Mutating a nanobody against a rhodanese domain-containing protein

The target is a rhodanese domain-containing protein from Pseudomonadota, or possibly one domain of it: MELSFEERVAEAKAQVSAVSPHEASQTRQSNPEVLFIDPRDAESIEKTTGIIPGALNVALSTLSSEEDNALPNELADRTRSIIAACQGGPMGALAAYALKKRGYENVRFMDGGTQAWLEAGFETVR

The starting binder is a nanobody (VHH): EVQLVESGGGLVQPGGSLRLSCAASGFTVSTAVIAWFRQAPGKEREGVSGINLFFRFTYYADSVKGRFTISSDNAKNTVYLQMNSLRPEDTAVYYCARSRSLDSYDLDPEDFDYWGKGTLVTVSS

The target site combines helix residues Phe5, Glu6, Arg8, Lys47, Leu60, Ser61, Ser64 and Met91 with loop residues Met1 to Ser4, Pro39 to Asp41, and Ala59. Numbering runs sequentially along each chain and follows no antibody scheme.

None of these binders has been made or assayed, and every structure and outcome is a computed prediction. Each mutant is built on and compared with the best design so far, called the reference. The first reference is the starting nanobody, which cannot be placed on the target with confidence.

Problem. How does p.Phe55Tyr, in the binder's CDR2, compare with the reference?

Solution. It ranks worse. The mutation adds a hydroxyl to the aromatic ring, but neither design has a dependable pose, so contacts cannot explain the drop. Phe55 stays.

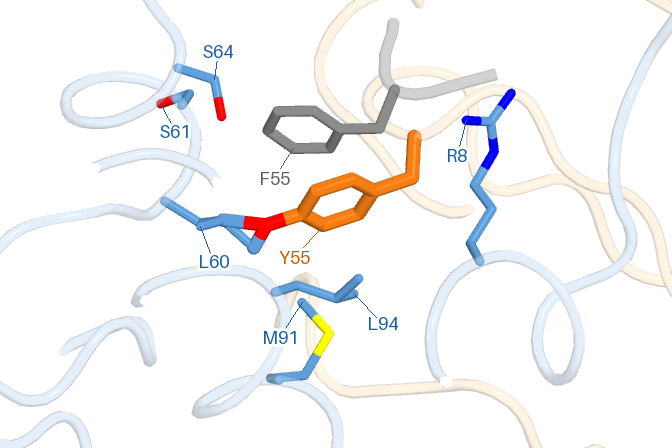
Close-up of p.Phe55Tyr with target Arg8, Leu60, Ser61 and Met91, showing the old side chain in gray, the new one in orange and target residues in blue. Only one of the repeated predictions is pictured each time, with dashes for its possible hydrogen bonds; some don't hold up in repeat predictions, and the text doesn't count them.

Problem. What happens when p.Phe55Glu in CDR2 is combined with p.Asp103Met in CDR3?

Solution. The mutant scores below the reference and is dropped. One position gains a negative charge while the other loses one. The placement remains uncertain, and the two effects cannot be separated.

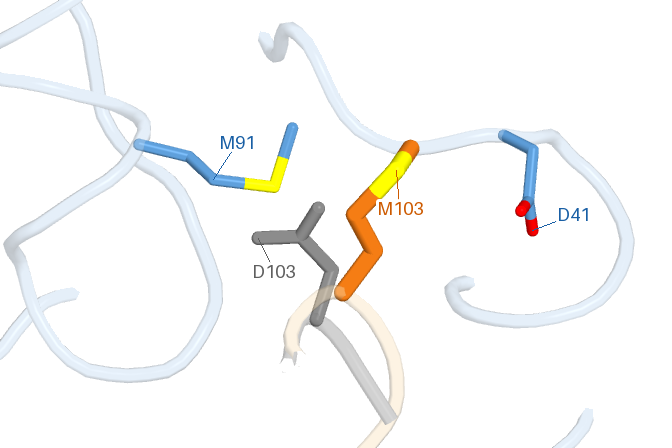
Close-up of p.Asp103Met with target Asp41 and Met91, the old binder laid onto the new pose.

Problem. How does p.Asp103Thr fare on its own?

Solution. It underperforms the reference in silico. Threonine replaces the carboxylate with a neutral, branched side chain, but there is still no reliable complex in which to look for a cause. Asp103 stays.

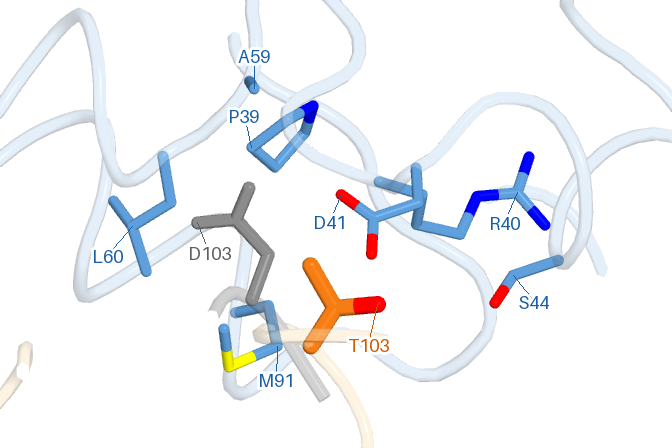
Close-up of p.Asp103Thr with target Pro39, Arg40, Asp41, Ala59 and Leu60.

Problem. Back in CDR2, what does p.Phe55Leu do?

Solution. This mutant ranks far better and becomes the reference. A confident pose appears, with Leu55 resting against target Leu60 and hydrogen bonding through its backbone to target Arg8. Given the results with phenylalanine, tyrosine and, less conclusively, glutamate, this spot seems to suit a compact aliphatic side chain better than a ring or a charge.

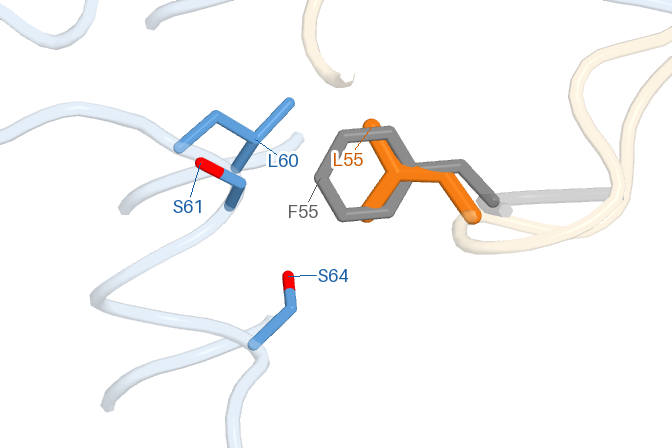
Close-up of p.Phe55Leu with target Leu60, Ser61 and Ser64.

Problem. What is the effect of p.Asp108Pro in CDR3?

Solution. The mutant scores far below the reference and is discarded. Asp108 makes no lasting contact with the target, yet with proline the pose becomes unreliable. Proline restricts the backbone and lacks an amide hydrogen, so it may disturb the shape of the loop.

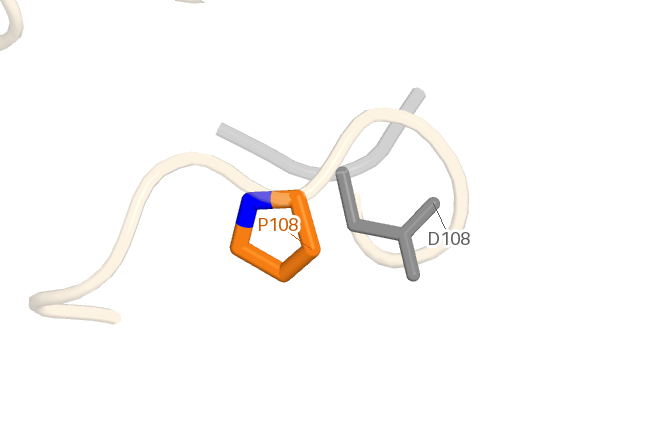
Close-up of p.Asp108Pro, with no target residue near enough to be drawn.

Problem. How does p.Arg56Met, in CDR2, rank?

Solution. It ranks far worse, so Arg56 stays. The arginine lies against target Glu2 and forms a salt bridge with it, though it also sits near the positive target Arg8. Methionine offers length without charge, and the confident pose disappears. Attraction to Glu2 may matter more than repulsion from Arg8.

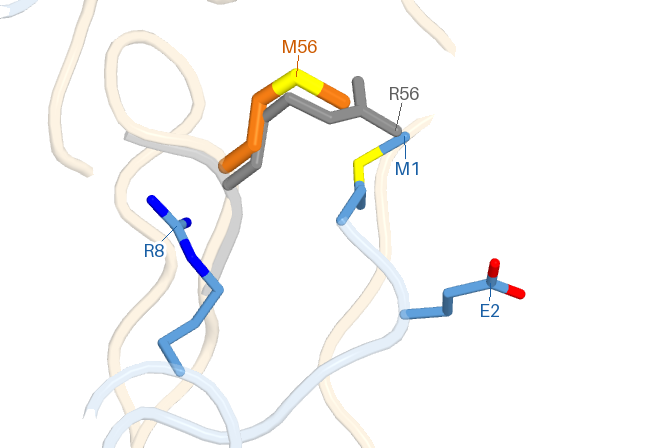
Close-up of p.Arg56Met with target Met1, Glu2 and Arg8.

Problem. Where does p.Asp106Ser, in CDR3, place the binder relative to the reference?

Solution. The mutant scores far below it and is set aside. Asp106 has no consistent contact with the target, so the interface does not explain why serine leaves the pose uncertain. The aspartate might help organize CDR3 from within.

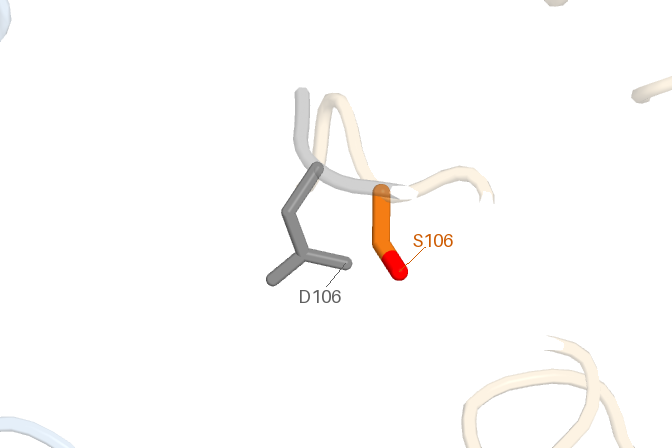
Close-up of p.Asp106Ser, with no target residue near enough to be drawn.

Problem. What follows from p.Tyr105Asn, one position earlier in CDR3?

Solution. The mutant outperforms the reference in silico and replaces it. Tyr105 touches target Phe5 and Met91, whereas Asn105 touches only Phe5. Losing a contact does not itself explain a gain, but the smaller side chain may let the loop settle more easily beside Phe5.

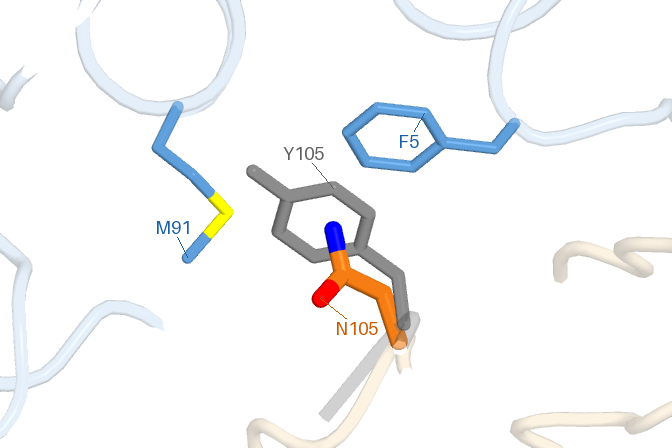
Close-up of p.Tyr105Asn with target Phe5 and Met91.

Problem. At the same position, how does p.Asn105Met perform?

Solution. It ranks far worse, and Asn105 is retained. Asparagine's contact with target Phe5 gives way to a complex that cannot be modelled confidently. Size alone is not the reason, since the larger tyrosine supports a pose. Tyrosine and asparagine both carry a hydrogen-bonding group, which this position may need.

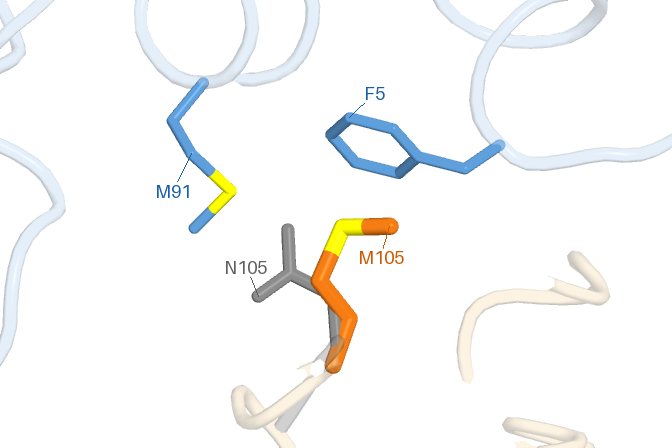
Close-up of p.Asn105Met with target Phe5 and Met91, the mutant laid onto the earlier design's pose.

Problem. What does p.Thr58Asn do in CDR2?

Solution. The mutant falls far below the reference and is not kept. Thr58 hydrogen bonds, main chain to main chain, with target Leu3 and Phe5, and with asparagine the pose is no longer trustworthy. Beta-branched threonine favors an extended backbone, so it probably helps hold the geometry this pairing needs.

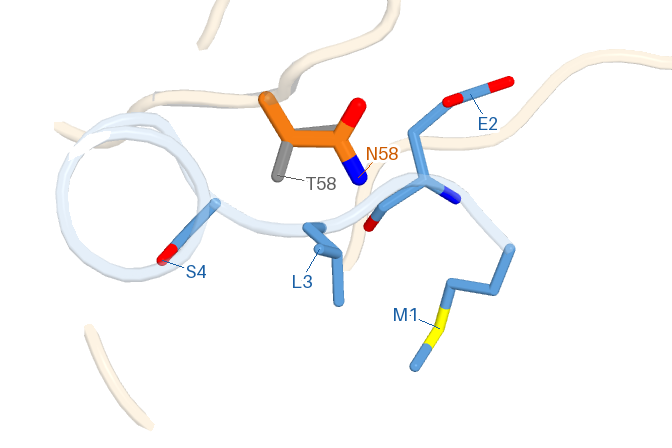
Close-up of p.Thr58Asn with target Met1 to Ser4, the mutant laid onto the earlier design's pose.

Problem. How do p.Thr58Phe in CDR2 and p.Asp103Leu in CDR3 fare together?

Solution. They underperform the reference in silico by a wide margin, and neither is kept. Besides Thr58's pairing, the reference has Asp103 lying against target Ser61 and hydrogen bonding to its side chain and to the backbone of Leu60 and Ser61. Leucine's side chain cannot make such bonds, and phenylalanine may crowd the pairing. Either could account for the loss of a credible pose.

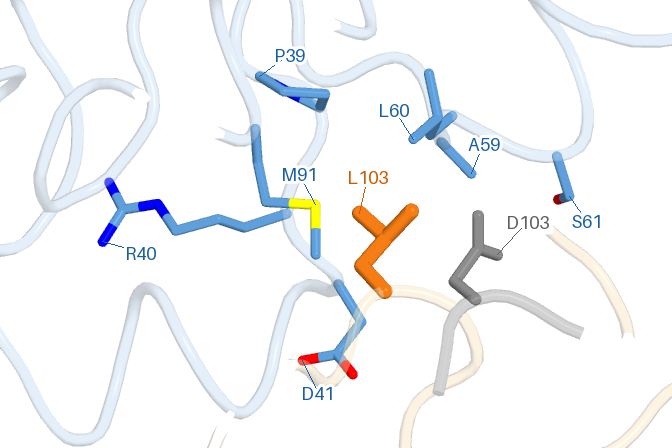
Close-up of p.Asp103Leu with target Asp41, Ala59, Leu60 and Ser61.

Problem. What is the result of p.Phe57Trp in CDR2?

Solution. This mutant ranks far worse, so Phe57 stays. The phenylalanine sits against target Phe5, while tryptophan yields no dependable placement. Its larger indole may not fit so close to the main-chain pairing at binder Thr58.

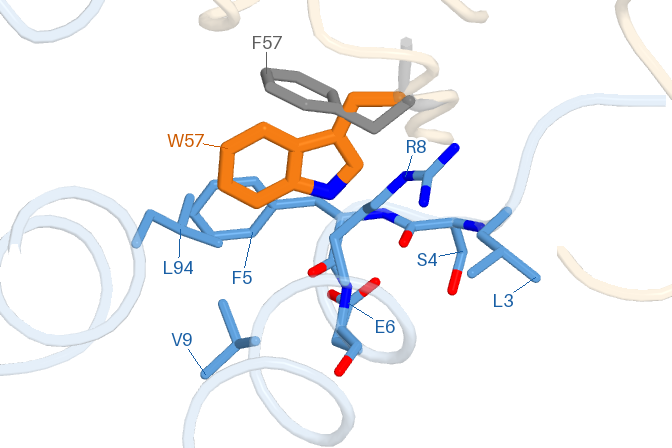
Close-up of p.Phe57Trp with target Leu3, Phe5, Arg8 and Leu94, the mutant laid onto the earlier design's pose.

Problem. How does the same exchange elsewhere in CDR2, p.Phe54Trp, compare?

Solution. It scores below the reference and is dropped. Phe54 leans on target Ser61. Trp54 keeps that contact, reaches target Ser65 and hydrogen bonds to the backbone of Ser61. The added contacts do not explain the decline, and they show that a richer interface need not rank better.

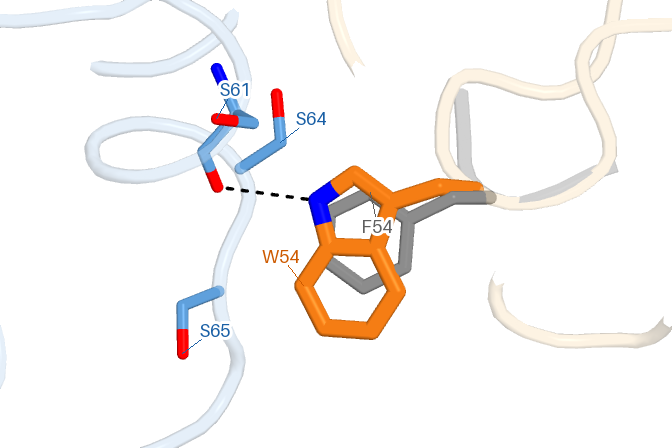
Close-up of p.Phe54Trp with target Ser61, Ser64 and Ser65.

Problem. What does p.Arg56Met do now that the reference carries Asn105?

Solution. Again it ranks far worse and is rejected. Here Arg56 touches target Glu2 without a defined salt bridge, and its backbone hydrogen bonds to the nearby, similarly charged target Arg8. Methionine could in principle keep a backbone bond, so the failure to find a convincing pose points again to the missing charge.

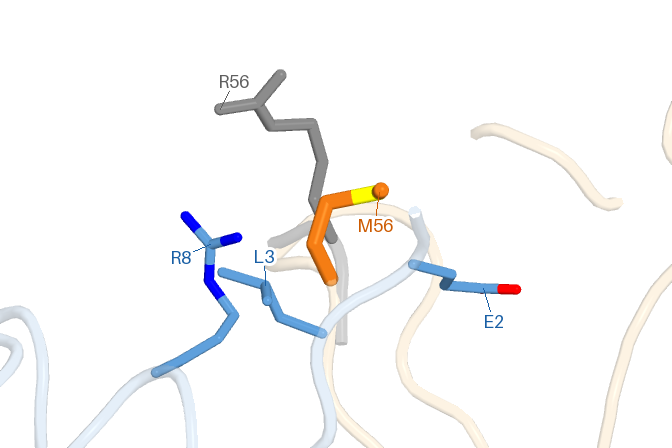
Close-up of p.Arg56Met with target Glu2, Leu3 and Arg8.

Problem. What comes of pairing p.Thr31Lys in CDR1 with p.Asp103Gln in CDR3?

Solution. The mutant scores above the reference and takes its place, carrying both mutations forward. Position 31 has no persistent target contact before or after. Gln103 keeps aspartate's hydrogen bonds to target Leu60 and Ser61, adds one to the backbone of Pro39, and nestles among Asp41, Ala59, Leu60 and Met91. Binder Ser101 gains a hydrogen bond to target Asp41, while binder Lys65 loses its salt bridge to target Glu6.

A longer, neutral amide plausibly suits backbone partners beside the acidic Asp41, and threonine, methionine and leucine lack its combination of reach and polarity. Still, neither mutation is tested alone, so the credit cannot be assigned.

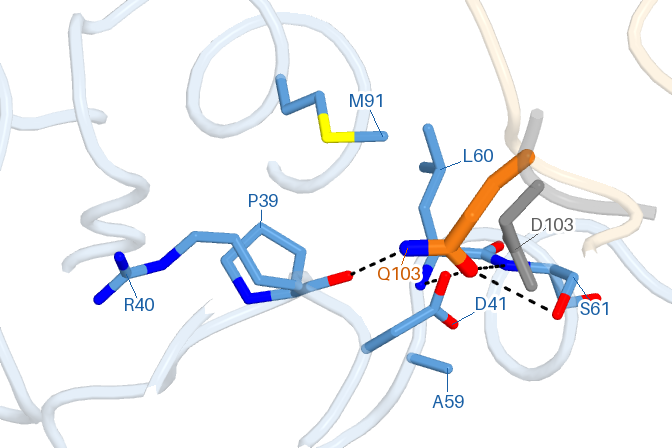
Close-up of p.Asp103Gln with target Pro39, Asp41, Ala59, Leu60, Ser61 and Met91.

Problem. How does p.Leu102Tyr, in CDR3, turn out?

Solution. It underperforms heavily in silico, and Leu102 remains. The leucine only grazes target Ser61, yet tyrosine leaves the placement in doubt. So light a contact explains little, although the ring might displace the neighboring binder Ser101 and Gln103.

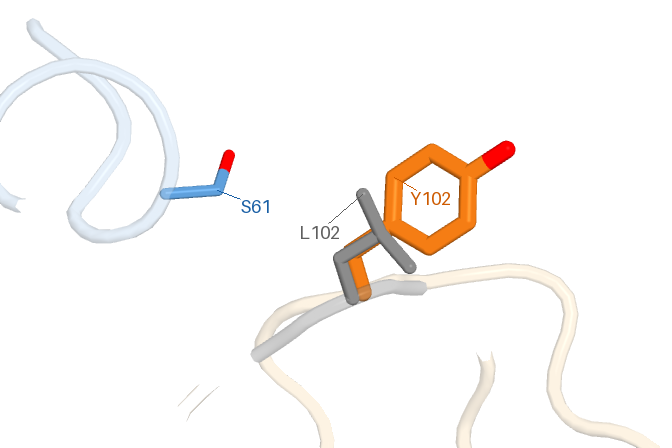
Close-up of p.Leu102Tyr with target Ser61.

Problem. What is the effect of p.Arg56Lys in CDR2?

Solution. The mutant ranks about level with the reference, which keeps Arg56. Lysine preserves the contact with target Glu2 and the backbone hydrogen bond to target Arg8. It loses both the salt bridge to Glu2 and the close approach to Arg8's positive charge, and these changes may cancel. Set beside methionine, this suggests that a long, positive side chain matters more than the particular salt bridge.

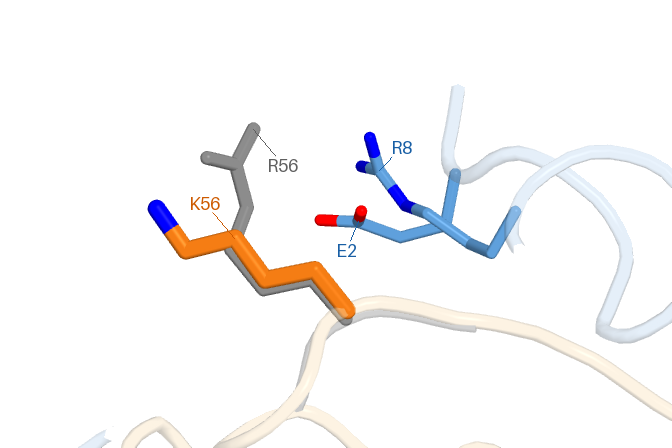
Close-up of p.Arg56Lys with target Glu2 and Arg8.

Problem. How does p.Arg56Asn in CDR2 perform together with p.Ser101Lys in CDR3?

Solution. The pair scores far below the reference, and neither is adopted. Asn56 keeps the backbone bond to target Arg8 but loses the contact and salt bridge with Glu2. Lys101 trades serine's hydrogen bond to target Asp41 for close contact with it and salt bridges to Asp41 and Glu43. Binder Lys65 regains its bridge to target Glu6, but binder Gln103 loses touch with target Asp41 and Ala59. Either letting go of Glu2 or unsettling Gln103 could outweigh the new salt bridges.

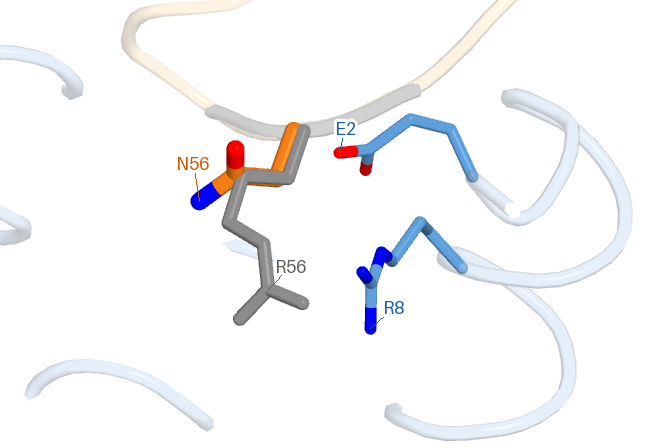
Close-up of p.Arg56Asn with target Glu2 and Arg8.

The best design overall carries p.Thr31Lys, p.Phe55Leu, p.Asp103Gln and p.Tyr105Asn. It ranks far better than the start and has a confident predicted interface.

Its sequence is: EVQLVESGGGLVQPGGSLRLSCAASGFTVSKAVIAWFRQAPGKEREGVSGINLFLRFTYYADSVKGRFTISSDNAKNTVYLQMNSLRPEDTAVYYCARSRSLQSNDLDPEDFDYWGKGTLVTVSS

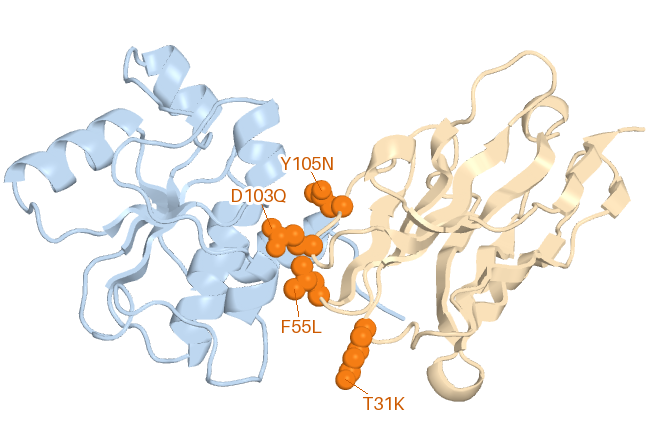
The whole final complex, with the target in pale blue, the binder in pale orange and the side chains that differ from the start as orange spheres.

Against this target, the predictions favor a binder that engages the N-terminal stretch through CDR2 and the region around Asp41, Leu60 and Ser61 mainly through CDR3. In CDR2 they favor Phe54 against target Ser61, a compact aliphatic Leu55 against Leu60, and arginine or lysine at 56 beside Glu2. Phe57 meets target Phe5, and Thr58 pairs its backbone with Leu3 and Phe5, while framework Thr69 touches target Met1.

In CDR3 the favored design has a small, polar Ser101 bonding to target Asp41 and a small, polar Asn105 beside target Phe5. Its Gln103, assessed only together with Lys31, reaches the backbone of target Pro39, Leu60 and Ser61.

The predictions argue against rings at binder positions 55 and 102, tryptophan at 54 or 57, neutral residues at 56, replacing Thr58, and methionine at 105. They also favor leaving Asp106 and Asp108 in place, even though neither makes lasting contact with the target.